The target is a DUF4258 domain-containing protein: MNMLGEIRRKILRRKYEFSKHAVDQSIVRDISIAEVEEAISGGGEIIEDYPDDKYGPSCLILGFTNAGRPLHLQCSYPSRTLIKIITLYEPDMDIWADFRIRKQDQRGK

Our starting binder is this nanobody: QVQLVETGGGLVQPGGSLRLSCAASGFSSFSGAYGWARQVPGKGLEWVSYIDDLGNTDYQSSVKGRFTISRDNAKSTVYLQMNSLKPEDTAVYYCARGEGPPSLSDILRFFDYWGQGTQVTVSS

This is the structural model for those sequences.
């Protein structure tokens, strides 16, 4: 099973936890636990990879709620017993084309 | 047209203070993360500070305790208060906007929009 499949399996089996930052973001952005699980169960796509993150490896997953709401979820790699949802948000259309590709190809200027 | 415009740079003596401002315009909202990076003469671009839309902040170790980032959502403006300035702080300072995880070790990779920069010179 690939990394996305392992993450999805763990999230759907409730083998995950929210960071404090992710809890705060979910409240500010009105993103429910149900919407997080919908976004992952509907397929999902890893759109960025962060193997060198200083707080442990993670990736960014694009998914859609049942209502069609796009979400970005930063999830720890599935090597942990519990997936950590590190942050989440609805992608900003000024930054992301098709919710998955950064419009500016120059970063770190 | 999306735009970030930095102001407030200038010449200051060591130990002095400056406040940089970054006005954001043309974006659909002021949401998202903002930050500051600097280009020190003869060196590459390095990040300085960032602030997310919840107000969480982080700083490069060399400026922590001396610099404070803040944002005023009503004015669509980000600030960098720089205290106890040192000659090593001499650089062109750039404002930037992006979206992504707050814990990335290479935070510059998630900044997508950049300003033109403002010069800060710390010299006797």
């Amino acid at each position: 099973m690939n990394m996305l499949g392992e993450i999805r399996r763990k999230i759907l089996r409730r083998k995950y936890e929210f960071s404090k930052h992710a809890v705060d973001q979910s409240i500010v952005r009105d993103i429910s636990i149900a919407e997080v699980e919908e976004a992952i169960s509907g397929g999902g796509e890893i759109i960025e990879d962060y193997p060198d993150d200083k707080y442990g490896p993670s990736c960014l997953i694009l998914g859609f709620t049942n209502a069609g709401r796009p979400l970005h979820l930063q999830c720890s790699y599935p090597s942990r017993t519990l997936i950590k949802i590190i942050t989440l948000y609805e992608p900003d259309m000024d930054i992301w084309a098709d919710f998955r590709i950064r419009k500016q190809d120059q970063r770190g200027k | 047209q999306v735009q970030l415009v930095e102001t407030g740079g200038g010449l200051v003596q060591p130990g002095g203070s400056l406040r940089l401002s970054c006005a954001a315009s043309g974006f659909s909202s002021f949401s998202g993360a903002y930050g500051w990076a600097r280009q020190v003469p003869g060196k590459g671009l390095e990040w300085v500070s960032y602030i997310d839309d919840l107000g969480n902040t982080d700083y490069q170790s060399s400026v922590k305790g001396r610099f404070t980032i803040s944002r005023d959502n009503a004015k669509s403006t980000v600030y960098l208060q720089m205290n106890s300035l040192k000659p090593e702080d001499t650089a062109v300072y750039y404002c930037a906007r992006g979206e992504g995880p707050p814990s990335l070790s290479d935070i510059l990779r998630f900044f997508d929009y950049w300003g033109q920069g403002t010069q800060v010179t710390v010299s006797s």

Every structure and binding effect described here is computed, and none has been measured.

We begin with L to K at position 104, in the binder's CDR3, numbering each chain sequentially. Should this edit be made, recognition of the target is predicted to deteriorate. The leucine has no consistent partner on the target, yet with lysine the model finds no reliable pose. The contacts don't explain why. The starting design remains the running best.

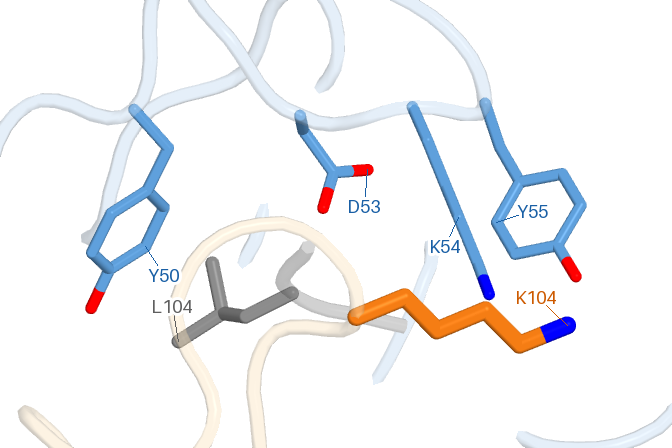
L to K at position 104, overlaid on the earlier pose, with the old side chain gray, the new one orange, and target Y50, D53, K54 and Y55 blue. Only one of the repeated predictions is pictured each time, with dashes for its possible hydrogen bonds; the discussion ignores those that don't recur across predictions.

Binding with R to G at position 109, also in CDR3, is predicted to worsen. The arginine rests against target Y50, while the glycine variant cannot be placed with confidence. Glycine offers the aromatic ring no side chain and may also loosen the loop. We keep the arginine.

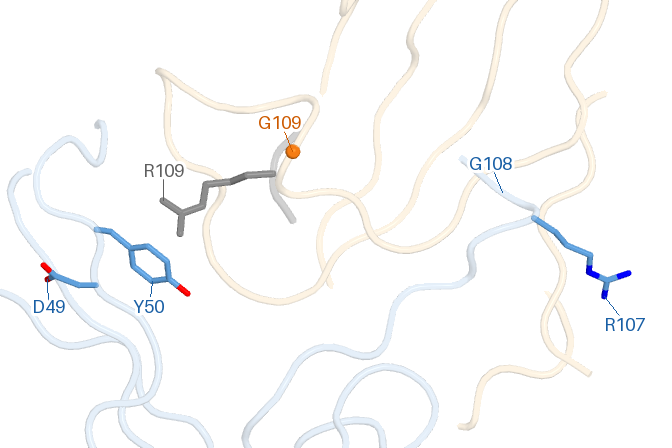
R to G at position 109, with target D49, Y50, R107 and G108.

In the same loop, S to A at position 103 is expected to be detrimental to binding, relative to the running best. The serine hydrogen-bonds to target D53 and lies against target Y55. With alanine, no dependable pose emerges. Since the two side chains differ only by a hydroxyl, losing that hydrogen bond is a plausible cause, and the serine stays.

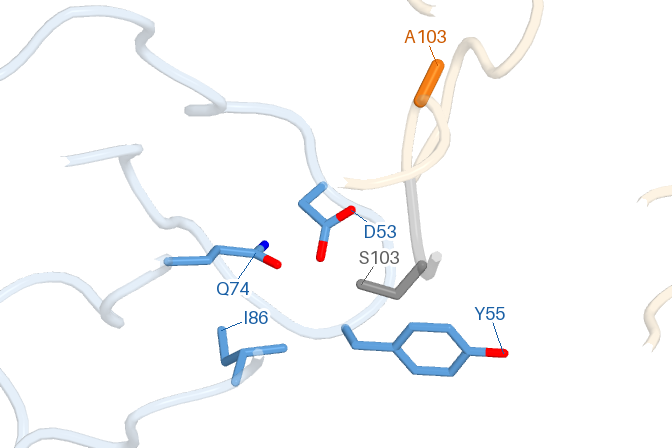
S to A at position 103, overlaid on the earlier pose, with target D53, Y55, Q74 and I86.

Now take D to S at position 112, toward the end of CDR3. Computationally, this binder compares favorably with the running best. The aspartate forms a salt bridge with target R102 and touches target Q104. The serine instead hydrogen-bonds to the backbone of target K103, and its own backbone pairs with that of target D105.

The pose shifts too. Binder R97 and E99 now meet target I95, while binder P102, S105 and R109 let go of target H21, K54 and Y50, respectively. A small, neutral side chain may let the two backbones approach closely enough to repay the lost salt bridge. We carry this edit forward.

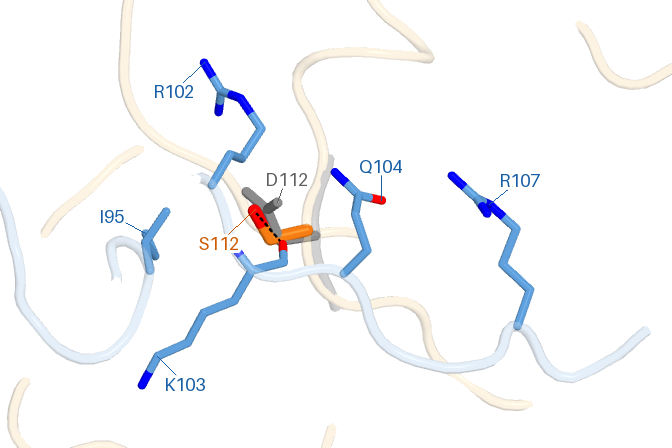
D to S at position 112, with target I95, R102, K103, Q104 and R107.

For the variant with E to Y at position 99, we'd expect binding to be far weaker than the running best's. This CDR3 glutamate sits among target Y89, D92 and I95. It hydrogen-bonds to target W96 and the backbone of target D92, and through its own backbone to target R102. Tyrosine leaves the model without a convincing pose, perhaps because its ring is too bulky for so closely fitted a site. We drop the edit.

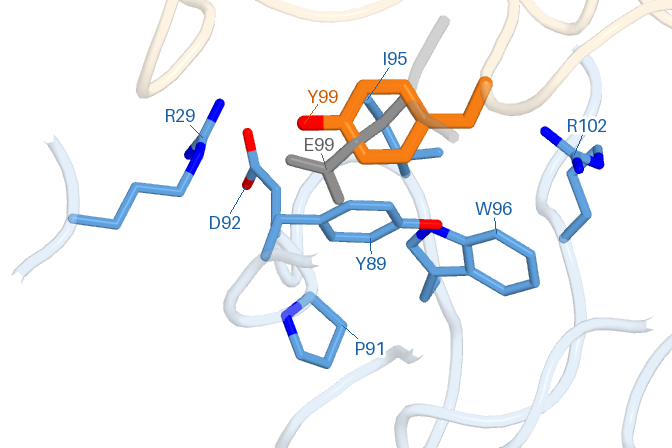
E to Y at position 99, with target residues including Y89, D92, I95, W96 and R102.

Over in CDR2, the variant with L to I at position 54 is predicted to bind about as strongly as the running best. Leucine lies against Q25 and V28 on a target helix. Isoleucine keeps V28 and trades Q25 for target H21 and D24. One hydrophobic contact with this helix seems as good as the other, so the leucine remains.

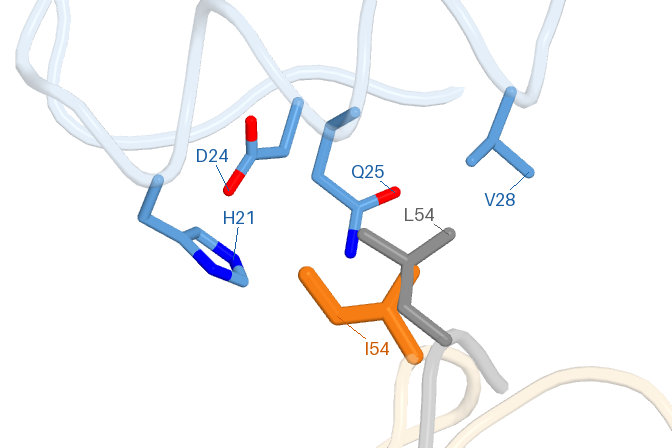
L to I at position 54, with target H21, D24, Q25 and V28.

Back in CDR3, should we change E to Q at position 99, recognition of the target is predicted to improve. For all its hydrogen bonds, the glutamate holds a negative charge close to another, on target D92. Glutamine keeps those bonds and the packing, and adds a contact with target P91 and a hydrogen bond to the backbone of target E90.

The likely lesson is that the shape already fits and the charge is a burden. An amide of nearly the same size removes the repulsion and can donate a hydrogen bond, which a carboxylate cannot. This variant becomes the running best.

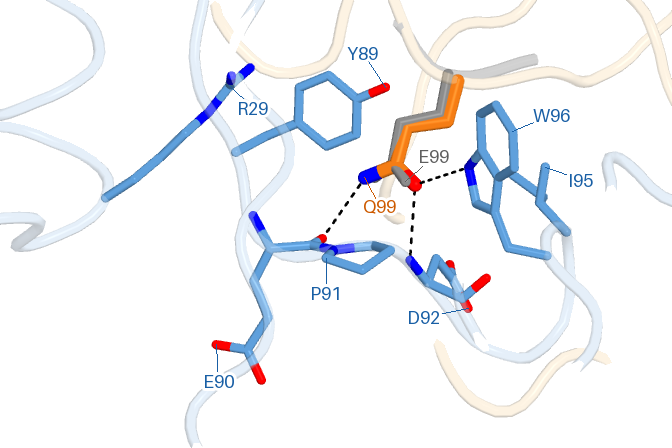
E to Q at position 99, with target residues including Y89, E90, P91, D92 and W96.

Binding with A to T at position 33, in CDR1, improves in the prediction. Neither residue keeps up any contact with the target, but elsewhere a salt bridge appears between binder D58 and target K54. Any benefit is presumably indirect, perhaps through the way threonine supports the neighboring loops. The edit is carried forward.

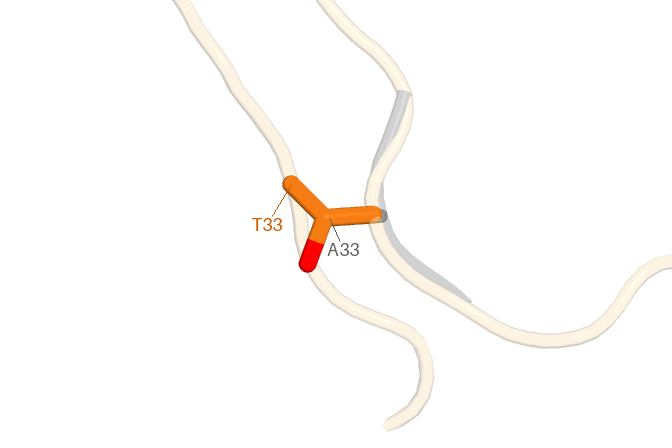
A to T at position 33, with no target residue near enough to be drawn.

Changing F to S at position 110, in CDR3, is expected to harm binding relative to the running best. Both residues hydrogen-bond to target R102 through their backbone, so the direct contact survives, although binder P101 loses touch with target L60. The hydrophobic side chain may support the loop's shape in a way that a small, polar serine cannot. We set this variant aside.

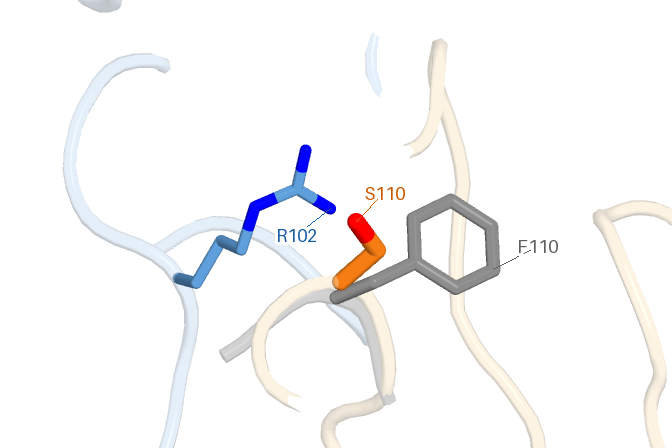
F to S at position 110, with target R102.

Computationally, the binder carrying Q to Y at position 99 compares very unfavorably with the running best. Glutamine fits against target Y89, P91 and I95 and makes hydrogen bonds with target E90, D92, W96 and R102. Tyrosine again yields no trustworthy pose. It is uncharged too, so neutrality alone is evidently not enough here, and we keep the glutamine.

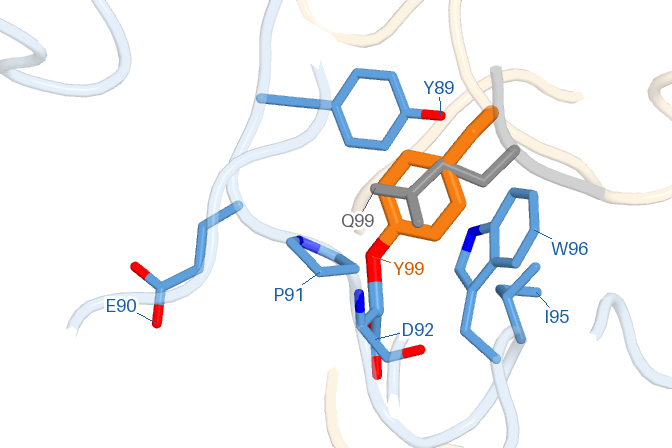
Q to Y at position 99, with target Y89, E90, P91, D92, I95 and W96.

For the variant with Q to I at position 99, we'd expect much weaker binding than the running best's. In place of glutamine's network of contacts, we get a binder the model cannot reliably position. Isoleucine is smaller than tyrosine, but it branches near the backbone and its side chain cannot hydrogen-bond. The site appears to need a slender residue with a polar tip, so glutamine stays.

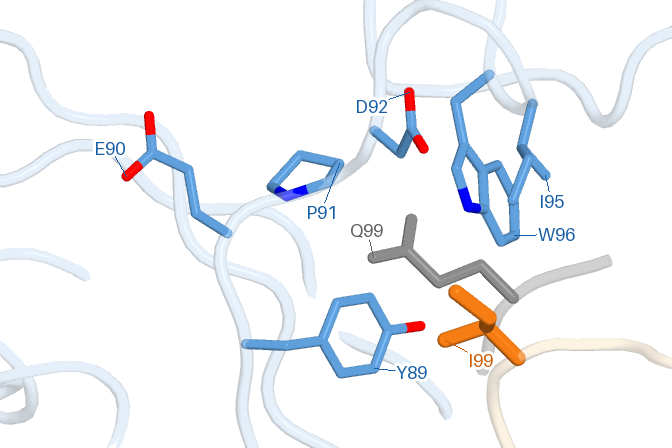
Q to I at position 99, with target Y89, E90, P91, D92, I95 and W96.

The variant with F to I at position 110 is predicted to bind more strongly than the running best. The backbone hydrogen bond to target R102 persists, and the differences lie elsewhere. Binder P102 and R109 regain target H21 and Y50, and binder S112 meets target I95. In exchange, binder D58 loses its salt bridge to target K54, binder P101 its contact with target L60, and binder R109 a backbone hydrogen bond to target Q104.

Notice that the serine variant at this position also loses the L60 contact, so that loss cannot explain the opposite outcomes. A compact hydrophobic residue may simply seat the loop better than either a ring or a hydroxyl. This is our new running best.

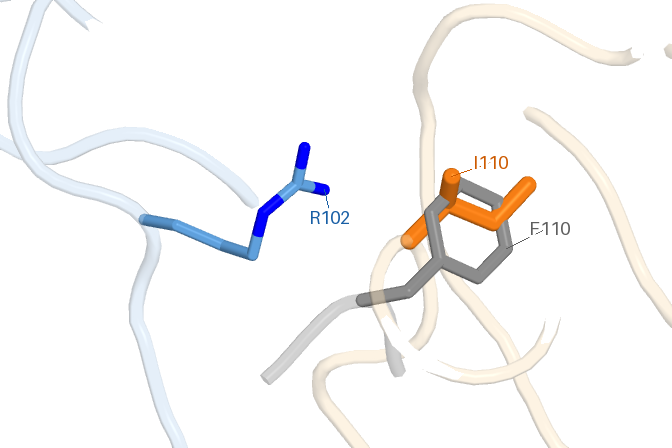
F to I at position 110, with target R102.

Should we change F to N at position 27, in CDR1, recognition is expected to continue about unaltered. Phenylalanine leans on target D94, whereas asparagine has no lasting partner. Binder S28 also loses its backbone hydrogen bond to that aspartate, and binder L54 and S112 lose target Q25 and I95, respectively. These losses apparently cost little, and the running best is unchanged.

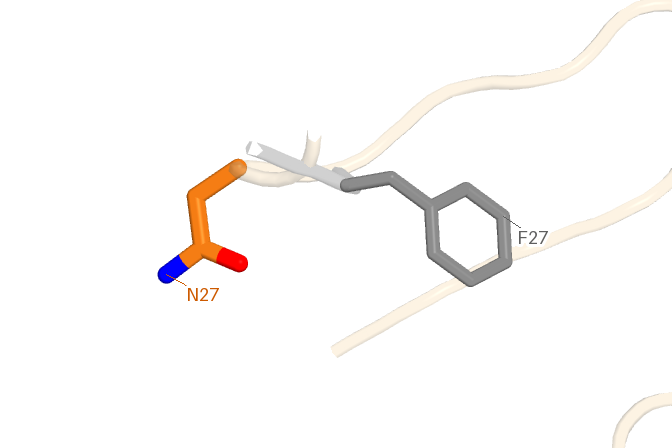
F to N at position 27, with the old binder overlaid on the new pose and no target residue near enough to be drawn.

Modelled binding with G to L at position 100, in CDR3, worsens sharply. Glycine only grazes target Y89 and R102, and leucine just brushes Y89. Binder R109 gains a hydrogen bond to the backbone of target D49, while binder L54 loses target R29. Such modest changes hardly explain so large a drop. Glycine may allow a backbone turn or a close approach that leucine hinders, and we retain it.

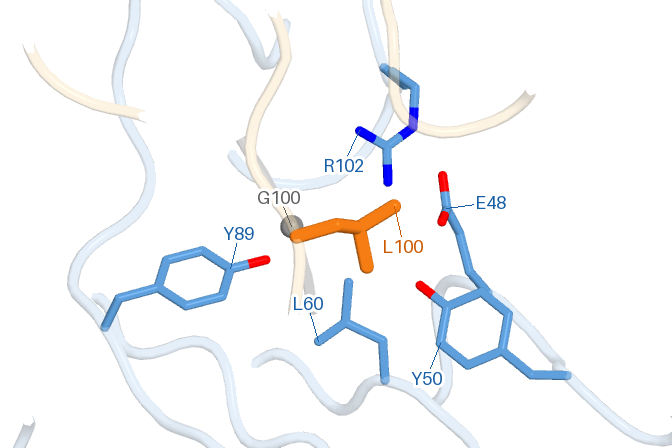
G to L at position 100, with target E48, Y50, L60, Y89 and R102.

In CDR1, S to T at position 28 is predicted to be neutral for binding, relative to the running best. Both residues hydrogen-bond to target D94 through backbone and side chain. Threonine adds some packing there, and binder P101 picks up target T87, but the extra methyl group seems to buy nothing overall. The serine stays.

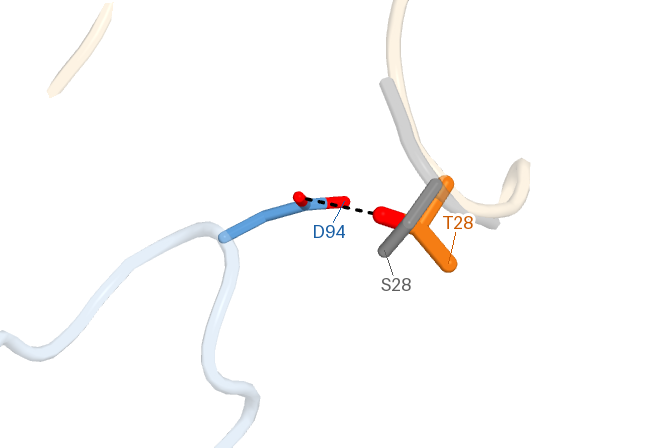
S to T at position 28, with target D94.

Computationally, the binder carrying R to W at position 109 compares unfavorably with the running best. Arginine lies against target Y50 and makes a backbone hydrogen bond to target R102, while tryptophan merely skims target R102 and Q104. Binder S103 gains a hydrogen bond to target Q74, but binder R97, S112 and Y113 all lose target I95. Since glycine also falls short, arginine's long, flexible, charged side chain may be what suits this spot, and we keep it.

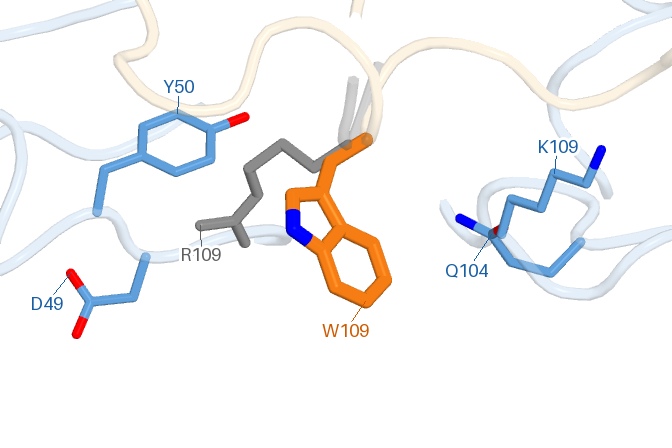
R to W at position 109, with target D49, Y50, Q104 and K109.

For the variant with L to W at position 54, we'd expect binding on par with the running best's. Leucine now touches target Q25, V28 and R29. Tryptophan keeps the latter two, and binder P101 gains target T87. As with isoleucine, the helix surface seems to accept another hydrophobic shape without rewarding it, so the edit is not adopted.

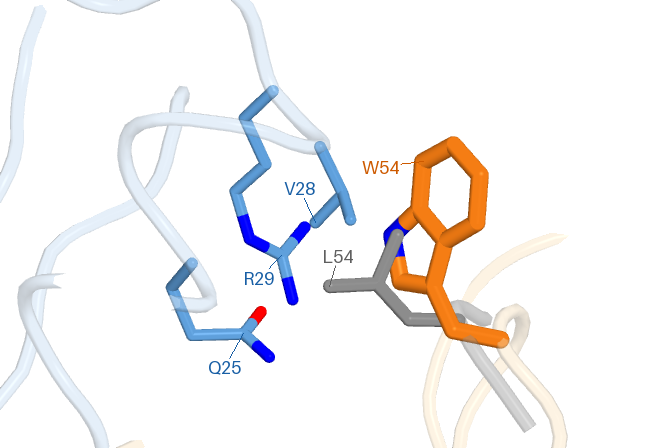
L to W at position 54, with target Q25, V28 and R29.

The best design overall combines A to T at position 33, E to Q at position 99, F to I at position 110 and D to S at position 112. Its interface is modelled with confidence, and it is predicted to bind far better than the starting nanobody.

Here is its sequence: QVQLVETGGGLVQPGGSLRLSCAASGFSSFSGTYGWARQVPGKGLEWVSYIDDLGNTDYQSSVKGRFTISRDNAKSTVYLQMNSLKPEDTAVYYCARGQGPPSLSDILRIFSYWGQGTQVTVSS

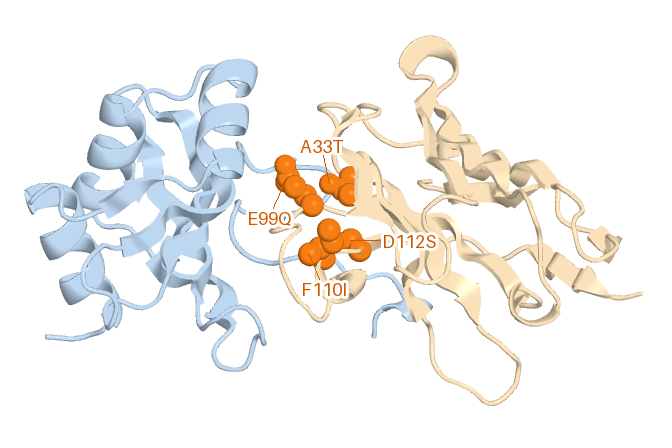
The whole final complex, with the target pale blue, the binder pale orange, and the side chains that differ from the start as orange spheres.

So what does this target want from a binder? The predictions favor an interface carried mainly by CDR3. At binder position 99, they favor a slim, neutral amide that can hydrogen-bond to target W96 and the backbone of target E90 and D92. At position 112, they prefer a small, uncharged serine lying along the backbone of target K103 to D105. In between, they favor glycine at 100, arginine at 109 against target Y50, and a compact hydrophobic residue at 110. Threonine at 33 appears to help indirectly.

Around that core, binder R97 pairs with target D92 and D94, and binder D53 with target R29, although no variant tests either residue. Binder positions 27, 28 and 54 tolerate the replacements tried.

The predictions argue most strongly against tyrosine or isoleucine at 99 and leucine at 100. They also disfavor a negative charge at 99 or 112, glycine or tryptophan at 109, serine at 110 and, at least in the starting design, alanine at 103 or lysine at 104.